# Fitting a minibinder to a sulfur carrier protein

The binder covers a patch of strands and loops on the molybdopterin synthase sulfur carrier subunit from an Acidobacteriota bacterium, where hydrophobic and charged side chains lie beside a glycine-tipped tail. All structures and binding effects here are computed, not measured.

The target: MATDIVVEIVLFARIREVCDHKGHISVQVTDGARPVECFEVLCERFPGVRQFRSTLAVAVNEEYSDWEHVLCAGDVLSFIPPVSGG

The 91-residue starting binder: PIADLFQRIDDAPSRDEAADLVGELVPPAGEVYEQLDALKELVRGDATLLAIVGRVEKTFNNLARGNTRYGNPDAAMIVRLALRAIRKAQQ

This is the structural model for those sequences.
């Protein structure tokens, strides 16, 4: 039996703009999921997010991380787009 | 601490307090840039950390111009990410 966990996604800068200006969203994913699974759930809700996939940095629990991080229940995930103007 | 203005943001107990502290530093004055330069010197030789500090600088420059898709809470998070990355590299 697969166990689902809840991961909070803090919506950041340009990601927030394409997500109807929401500050955060919770997603339900299988225990042991990685940021890509959360990203796909986010894209299902807000298809405009998909355009950023190749440029995003990943942060977990307010630390820079990567797409290989194994998520736990209650983790806070952020996708960080490039800062414009530079 | 060489970056105490930024450390106060990382130490804030809430998002709202961290954002308020960012607001106290906008528009950034010489002390902010002196601390950014000190952080760049601390991490010289590490291209990844230099880019991370550079992102903090770009964020504050954009806030100062009012041309920002980043709000004060977003900037606070960028500061926290930078300080935590530097701290981790020093361990």
């Amino acid at each position: 039996m697969a166990t689902d966990i809840v991961v909070e996604i803090v919506l950041f800068a340009r990601i927030r703009e394409v997500c109807d200006h929401k500050g955060h969203i919770s997603v339900q994913v299988t225990d042991g999921a990685r940021p890509v699974e959360c990203f796909e759930v986010l894209c299902e809700r807000f298809p405009g997010v998909r355009q950023f996939r190749s440029t995003l940095a990943v942060a977990v629990n307010e630390e820079y991380s990567d797409w290989e991080h194994v998520l736990c229940a209650g983790d806070v995930l952020s996708f960080i787009p490039p800062v414009s103007g530079g | 601490p060489i970056a105490d203005l930024f450390q106060r943001i990382d130490d804030a107990p809430s998002r709202d307090e961290a954002a308020d502290l960012v607001g106290e530093l906008v528009p950034p004055a010489g002390e902010v840039y002196e601390q950014l330069d000190a952080l760049k010197e601390l991490v010289r030789g590490d291209a990844t950390l230099l880019a991370i500090v550079g992102r903090v600088e770009k964020t504050f420059n954009n806030l100062a111009r009012g041309n920002t898709r980043y709000g004060n809470p977003d900037a606070a998070m960028i500061v926290r990410l930078a300080l935590r990355a530097i701290r981790k590299a020093q361990q």

Each round makes substitutions in the reference, the best binder so far.

## D74→N and L81→I

Do D74→N and L81→I cost us anything in binding? Yes, a large loss is predicted. In the reference, helix 5 offers D74 to the target's F12 and R16, and L81 to its A59, E62, E63, Y64 and I80. The variant has no reliable pose. Asparagine gives up the salt bridge to R16 and isoleucine branches earlier, so either could be responsible.

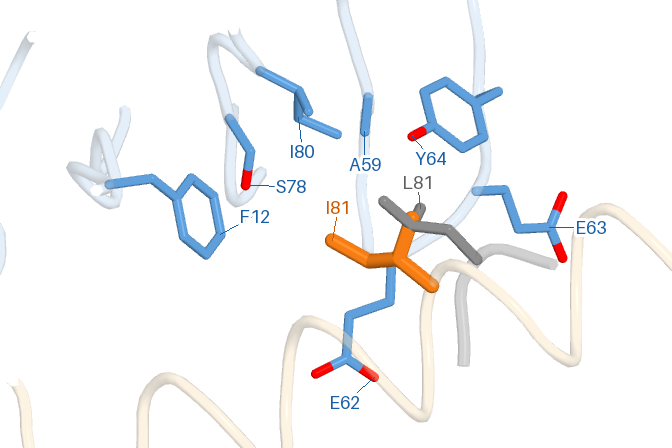
L81→I near target F12, Y64 and I80, with the old side chain gray, the new one orange and target residues blue. These views use one predicted model apiece and draw its polar contacts as dashes; the text goes by what most predictions agree on, which may be fewer bonds.

## R55→F and Y70→W

What do R55→F and Y70→W do to binding? They are predicted to impair it. Binder R55, in helix 4, rests on target V83, while loop residue Y70 meets target F12, A13 and V83 and hydrogen bonds to P81's backbone. The new placement is uncertain, but tryptophan may fit this spot less well.

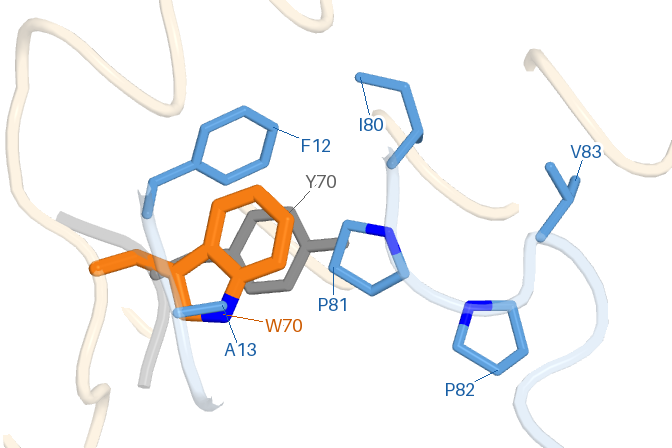
Y70→W beside target F12, A13, P81 and V83.

## D74→N and L81→A

Do D74→N and L81→A make a better binder? No, a far worse one in the model, with no convincing pose. The salt bridge to target R16 is again forfeited, and alanine is probably too short to fill leucine's place.

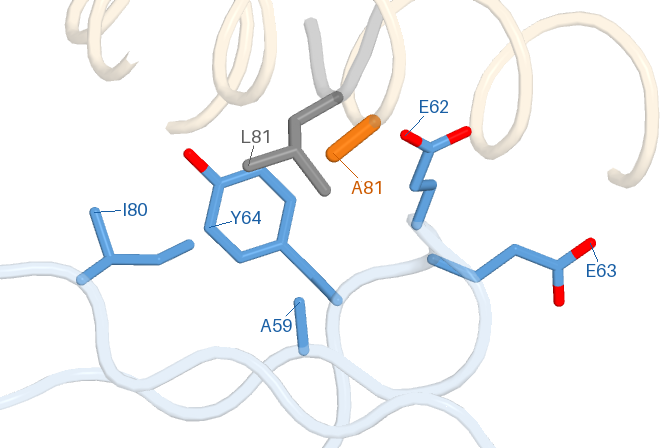
L81→A among target A59, Y64 and I80.

## K58→E and L81→R

Does the K58→E, L81→R variant outperform the reference? No, it is predicted to underperform badly and has no dependable pose. Glutamate reverses the charge of a helix 4 residue that lay on target V83. Arginine might seem suited to target E62 and E63, but the leucine also covered hydrophobic neighbors.

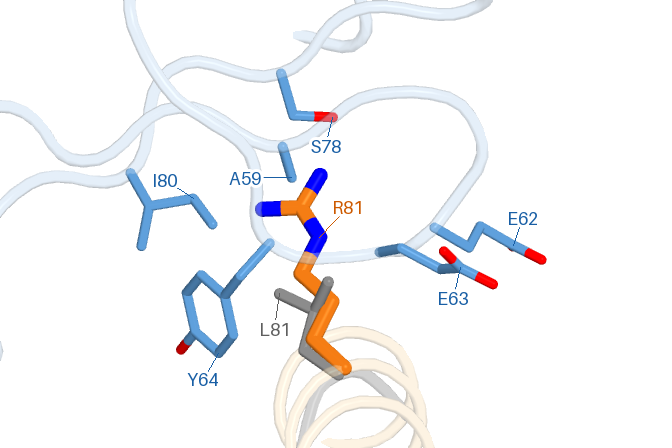
L81→R laid onto the earlier pose, near target E62, E63 and Y64.

## I52→Y and R69→P

Could I52→Y and R69→P cost the binder some grip? No, the predicted grip tightens. Tyrosine, in helix 4, packs against target Y64 as isoleucine did. In the binder's loop, R69 paired with target E17 but sat near the like-charged R14, whereas proline only grazes target A13, R16 and E17. Relieved repulsion or the new aromatic ring could explain the gain. Both substitutions carry forward.

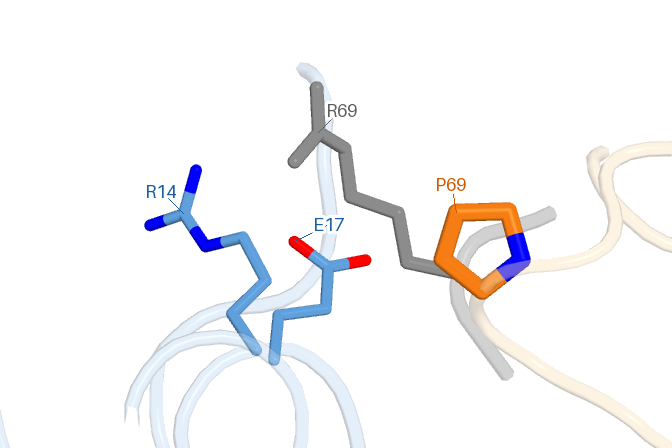
R69→P beside target R14 and E17.

## R15→K and G71→N

Is any binding lost with R15→K and G71→N? No, the model shows a gain. In helix 2, R15 only brushed target V10 and E62, and lysine makes no lasting contact. Loop residue N71 just reaches target R16, which glycine did not.

Elsewhere, binder P69's backbone now hydrogen bonds to R16 and binder M77 meets target E62, though Y70 leaves target F12. The benefit may be indirect. Both substitutions join the reference.

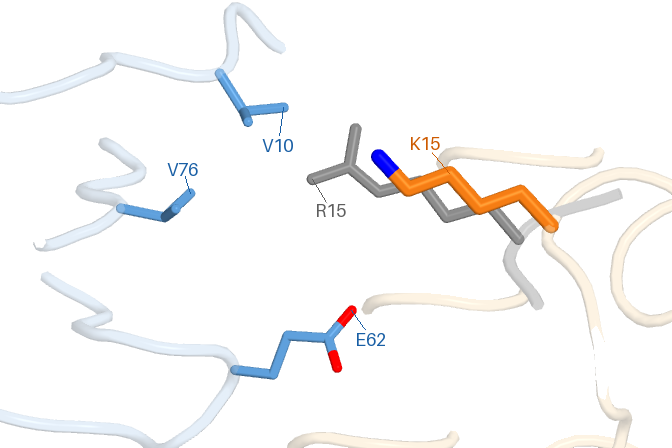
R15→K near target V10, E62 and V76.

## Y70→A and R80→Q

How do Y70→A and R80→Q affect binding? They are predicted to impair it severely, leaving the pose unresolved. Alanine lacks the ring that lay on target A13 and V83, and glutamine cannot reproduce helix 5's salt bridge from R80 to target E62.

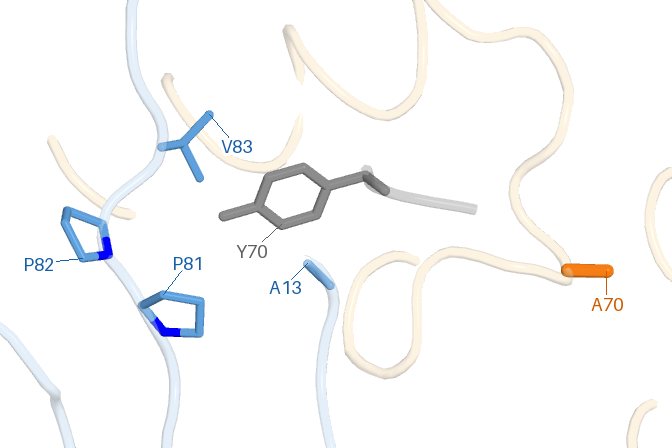
Y70→A laid onto the earlier pose, beside target A13, P81, P82 and V83.

## D74→T and R84→M

Is the binder better with D74→T and R84→M? No, it is computed to be much worse, with no trustworthy placement. Both make a charged helix 5 residue neutral. D74 paired with target R16 and hydrogen bonded to A13's backbone, while R84 paired with target E62.

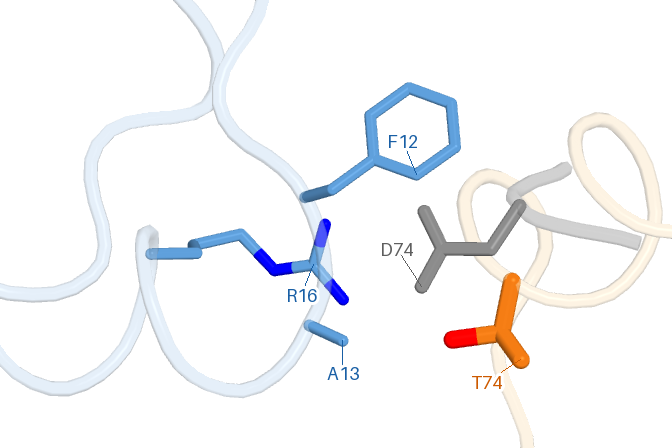
D74→T laid onto the earlier pose, near target F12, A13 and R16.

## K58→R and L81→I

Does the K58→R, L81→I variant beat the reference? No, it falls far behind in the prediction. Arginine keeps lysine's contact with target G85 but loses V83. Isoleucine keeps target E62 and Y64 but loses A59, E63 and I80. Binder R55 also slips off target I80, and M77 off E62. Shape seems to matter even when the chemistry is conserved.

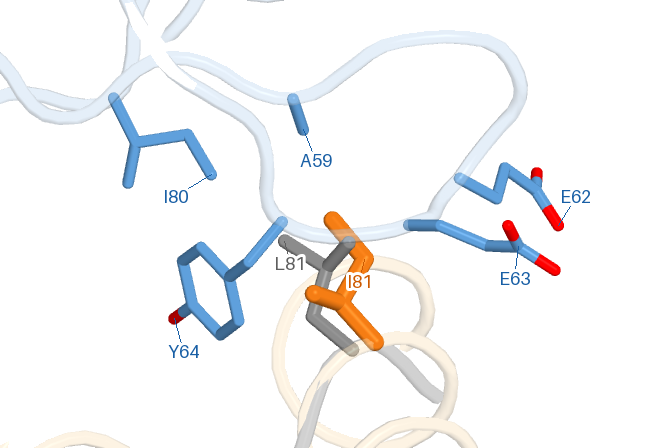
L81→I among target A59, E62, E63, Y64 and I80.

## K15→R and I78→D

Might K15→R and I78→D loosen the grip? No, it is expected to tighten. Unlike lysine, the restored arginine forms a salt bridge with target E8 and packs against V10. In helix 5, aspartate gives up isoleucine's contact with target F12 and finds no steady partner.

The binder's loop gains contacts: P69 with target E17, and hydrogen bonds from Y70 to the S84 backbone and N71 to R16. Binder R55 loses its hydrogen bond to target Y64. Arginine barely engaged earlier, so its value may depend on the surrounding sequence. Both substitutions are kept.

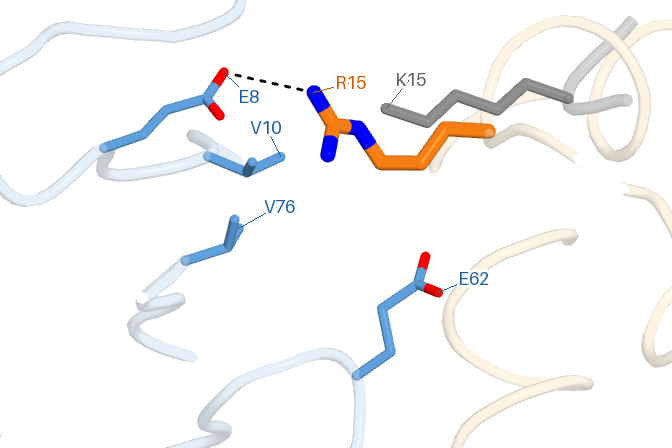
K15→R near target E8, V10, E62 and V76.

## R15→K and K58→L

Do R15→K and K58→L come at a cost? Yes, predicted binding drops sharply, and no clear pose emerges. R15 engaged target E8 and V10, and K58 lay against target V83 and G86. Lysine at 15 was part of an earlier gain, so the cause may be the leucine or the changed context.

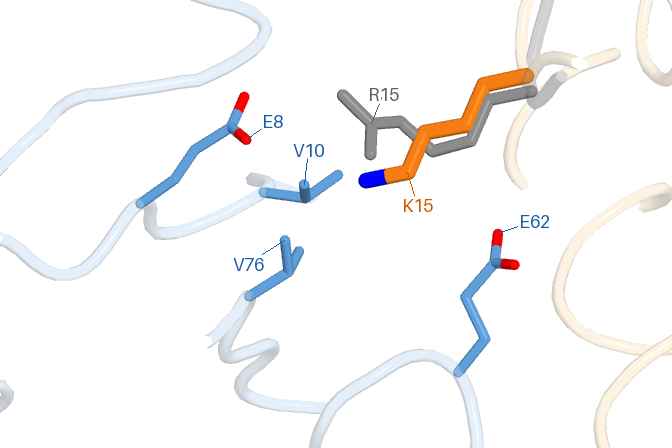
R15→K laid onto the earlier pose, near target E8 and V10.

## Y52→F and R84→Q

What happens to binding with Y52→F and R84→Q? It is greatly impaired in the model, and the placement is unreliable. Phenylalanine keeps the ring that met target Y64, minus its hydroxyl. Glutamine removes the charge paired with target E62, plausibly the bigger loss.

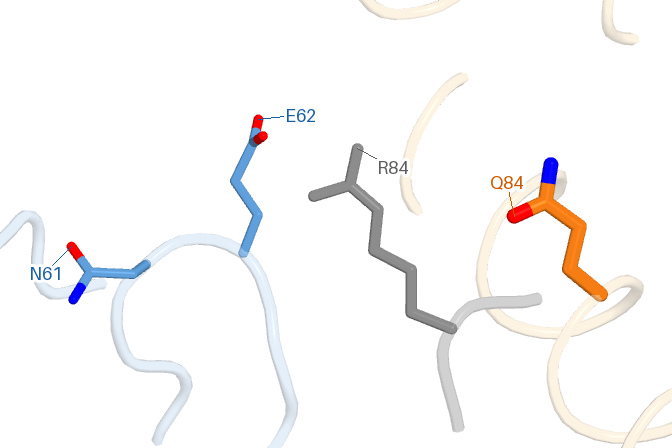
R84→Q laid onto the earlier pose, beside target N61 and E62.

## D74→E and K88→Q

Do D74→E and K88→Q improve the binder? No, it is predicted to be far worse, without a settled pose. Glutamate keeps the charge but may be too long to meet both target R16 and the A13 backbone. Glutamine also removes helix 5's salt bridge from K88 to target E63.

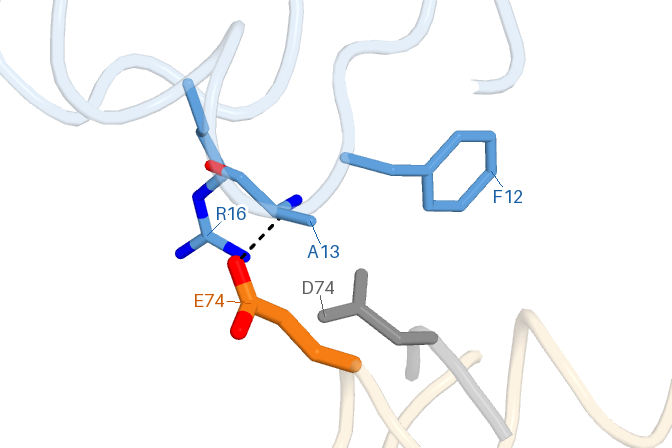
D74→E beside target F12, A13 and R16.

## R65→K and R84→E

Is the R65→K, R84→E variant ahead of the reference? No, it is computed to trail by a wide margin and cannot be placed reliably. Lysine shortens a helix 4 side chain that touched target G86. Glutamate turns the attraction to target E62 into a likely repulsion.

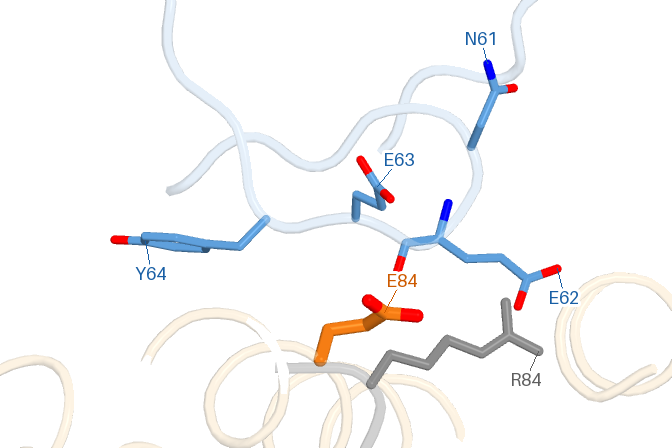
R84→E near target N61, E62, E63 and Y64.

## P73→A and M77→H

Could P73→A and M77→H weaken the hold on the target? No, the predicted grip stays about as before. In helix 5, alanine skims target F12, where proline had no steady contact. Histidine keeps methionine's contact with F12, trades target E62 for I80 and hydrogen bonds to S78. The exchange appears even, and the reference stands.

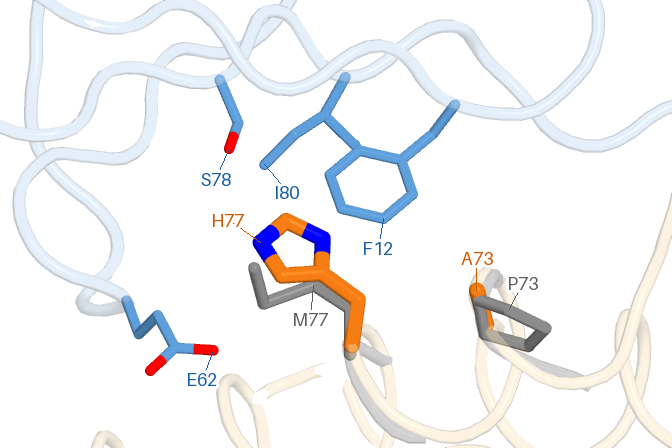
M77→H and P73→A near target F12, E62, S78 and I80.

## P69→E and D74→S

Do P69→E and D74→S sacrifice any binding? Yes, the predicted loss is large. Proline lay against target A13, R14 and E17, with a backbone hydrogen bond to R16, but glutamate holds none of them. Serine keeps target F12 while losing A13 and the R16 salt bridge. Binder R80 packs more against target E62, but binder K58 and N61 release the tail's G86.

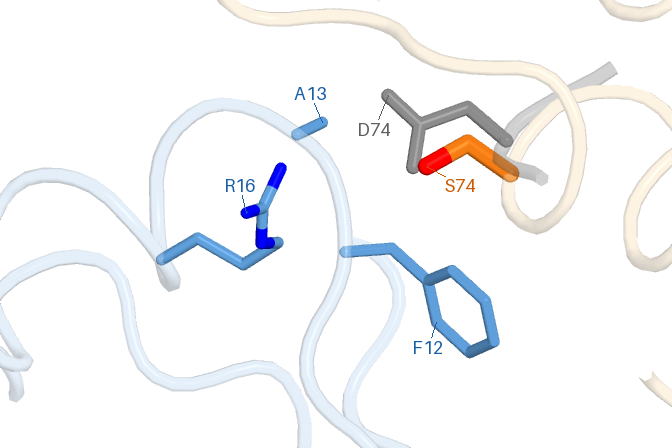
D74→S beside target F12, A13 and R16.

## Y70→K and D74→F

What is the effect of Y70→K and D74→F? Modelled binding is heavily impaired, and the pose is undetermined. Lysine removes the ring that lay on target A13 and V83, along with the hydroxyl that could bond to the tail's backbone. Phenylalanine is bulky and cannot pair with target R16.

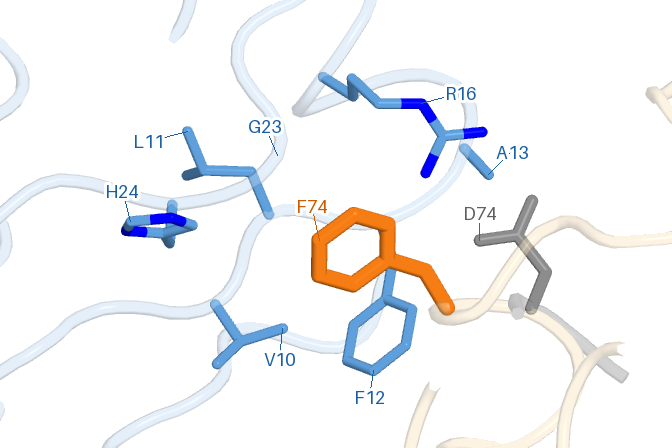
D74→F laid onto the earlier pose, near target F12, A13 and R16.

## What this target wants

The best design comes from the K15→R, I78→D round and carries I52→Y, R69→P, G71→N and I78→D relative to the start. It is predicted to bind far better, with a confidently modelled interface.

Its sequence: PIADLFQRIDDAPSRDEAADLVGELVPPAGEVYEQLDALKELVRGDATLLAYVGRVEKTFNNLARGNTPYNNPDAAMDVRLALRAIRKAQQ

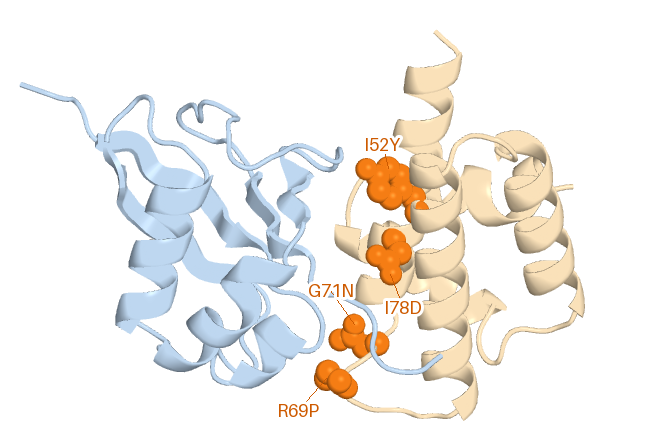
The final complex, with the target pale blue, the binder pale orange and side chains that differ from the start as orange spheres.

The predictions favor a binder whose helix 5 matches the target's charges: a short acid at 74 for target R16, arginines at 80 and 84 for E62, and lysine at 88 for E63. Leucine at 81 fits against target A59 and Y64, while methionine or histidine at 77 covers F12.

They also favor proline, tyrosine and asparagine at binder positions 69 to 71, facing target A13, R16 and V83. Binder R55, K58, N61, N62 and R65 hold the target's tail through packing and hydrogen bonds to its backbone. Y52 meets target Y64, and R15 reaches target E8.

Substitutions came in pairs, so individual credit remains an inference. Still, every variant that replaces binder K58, Y70, D74, L81 or R84 is predicted to bind worse, even with similar side chains. The predictions argue most for avoiding changes at those positions.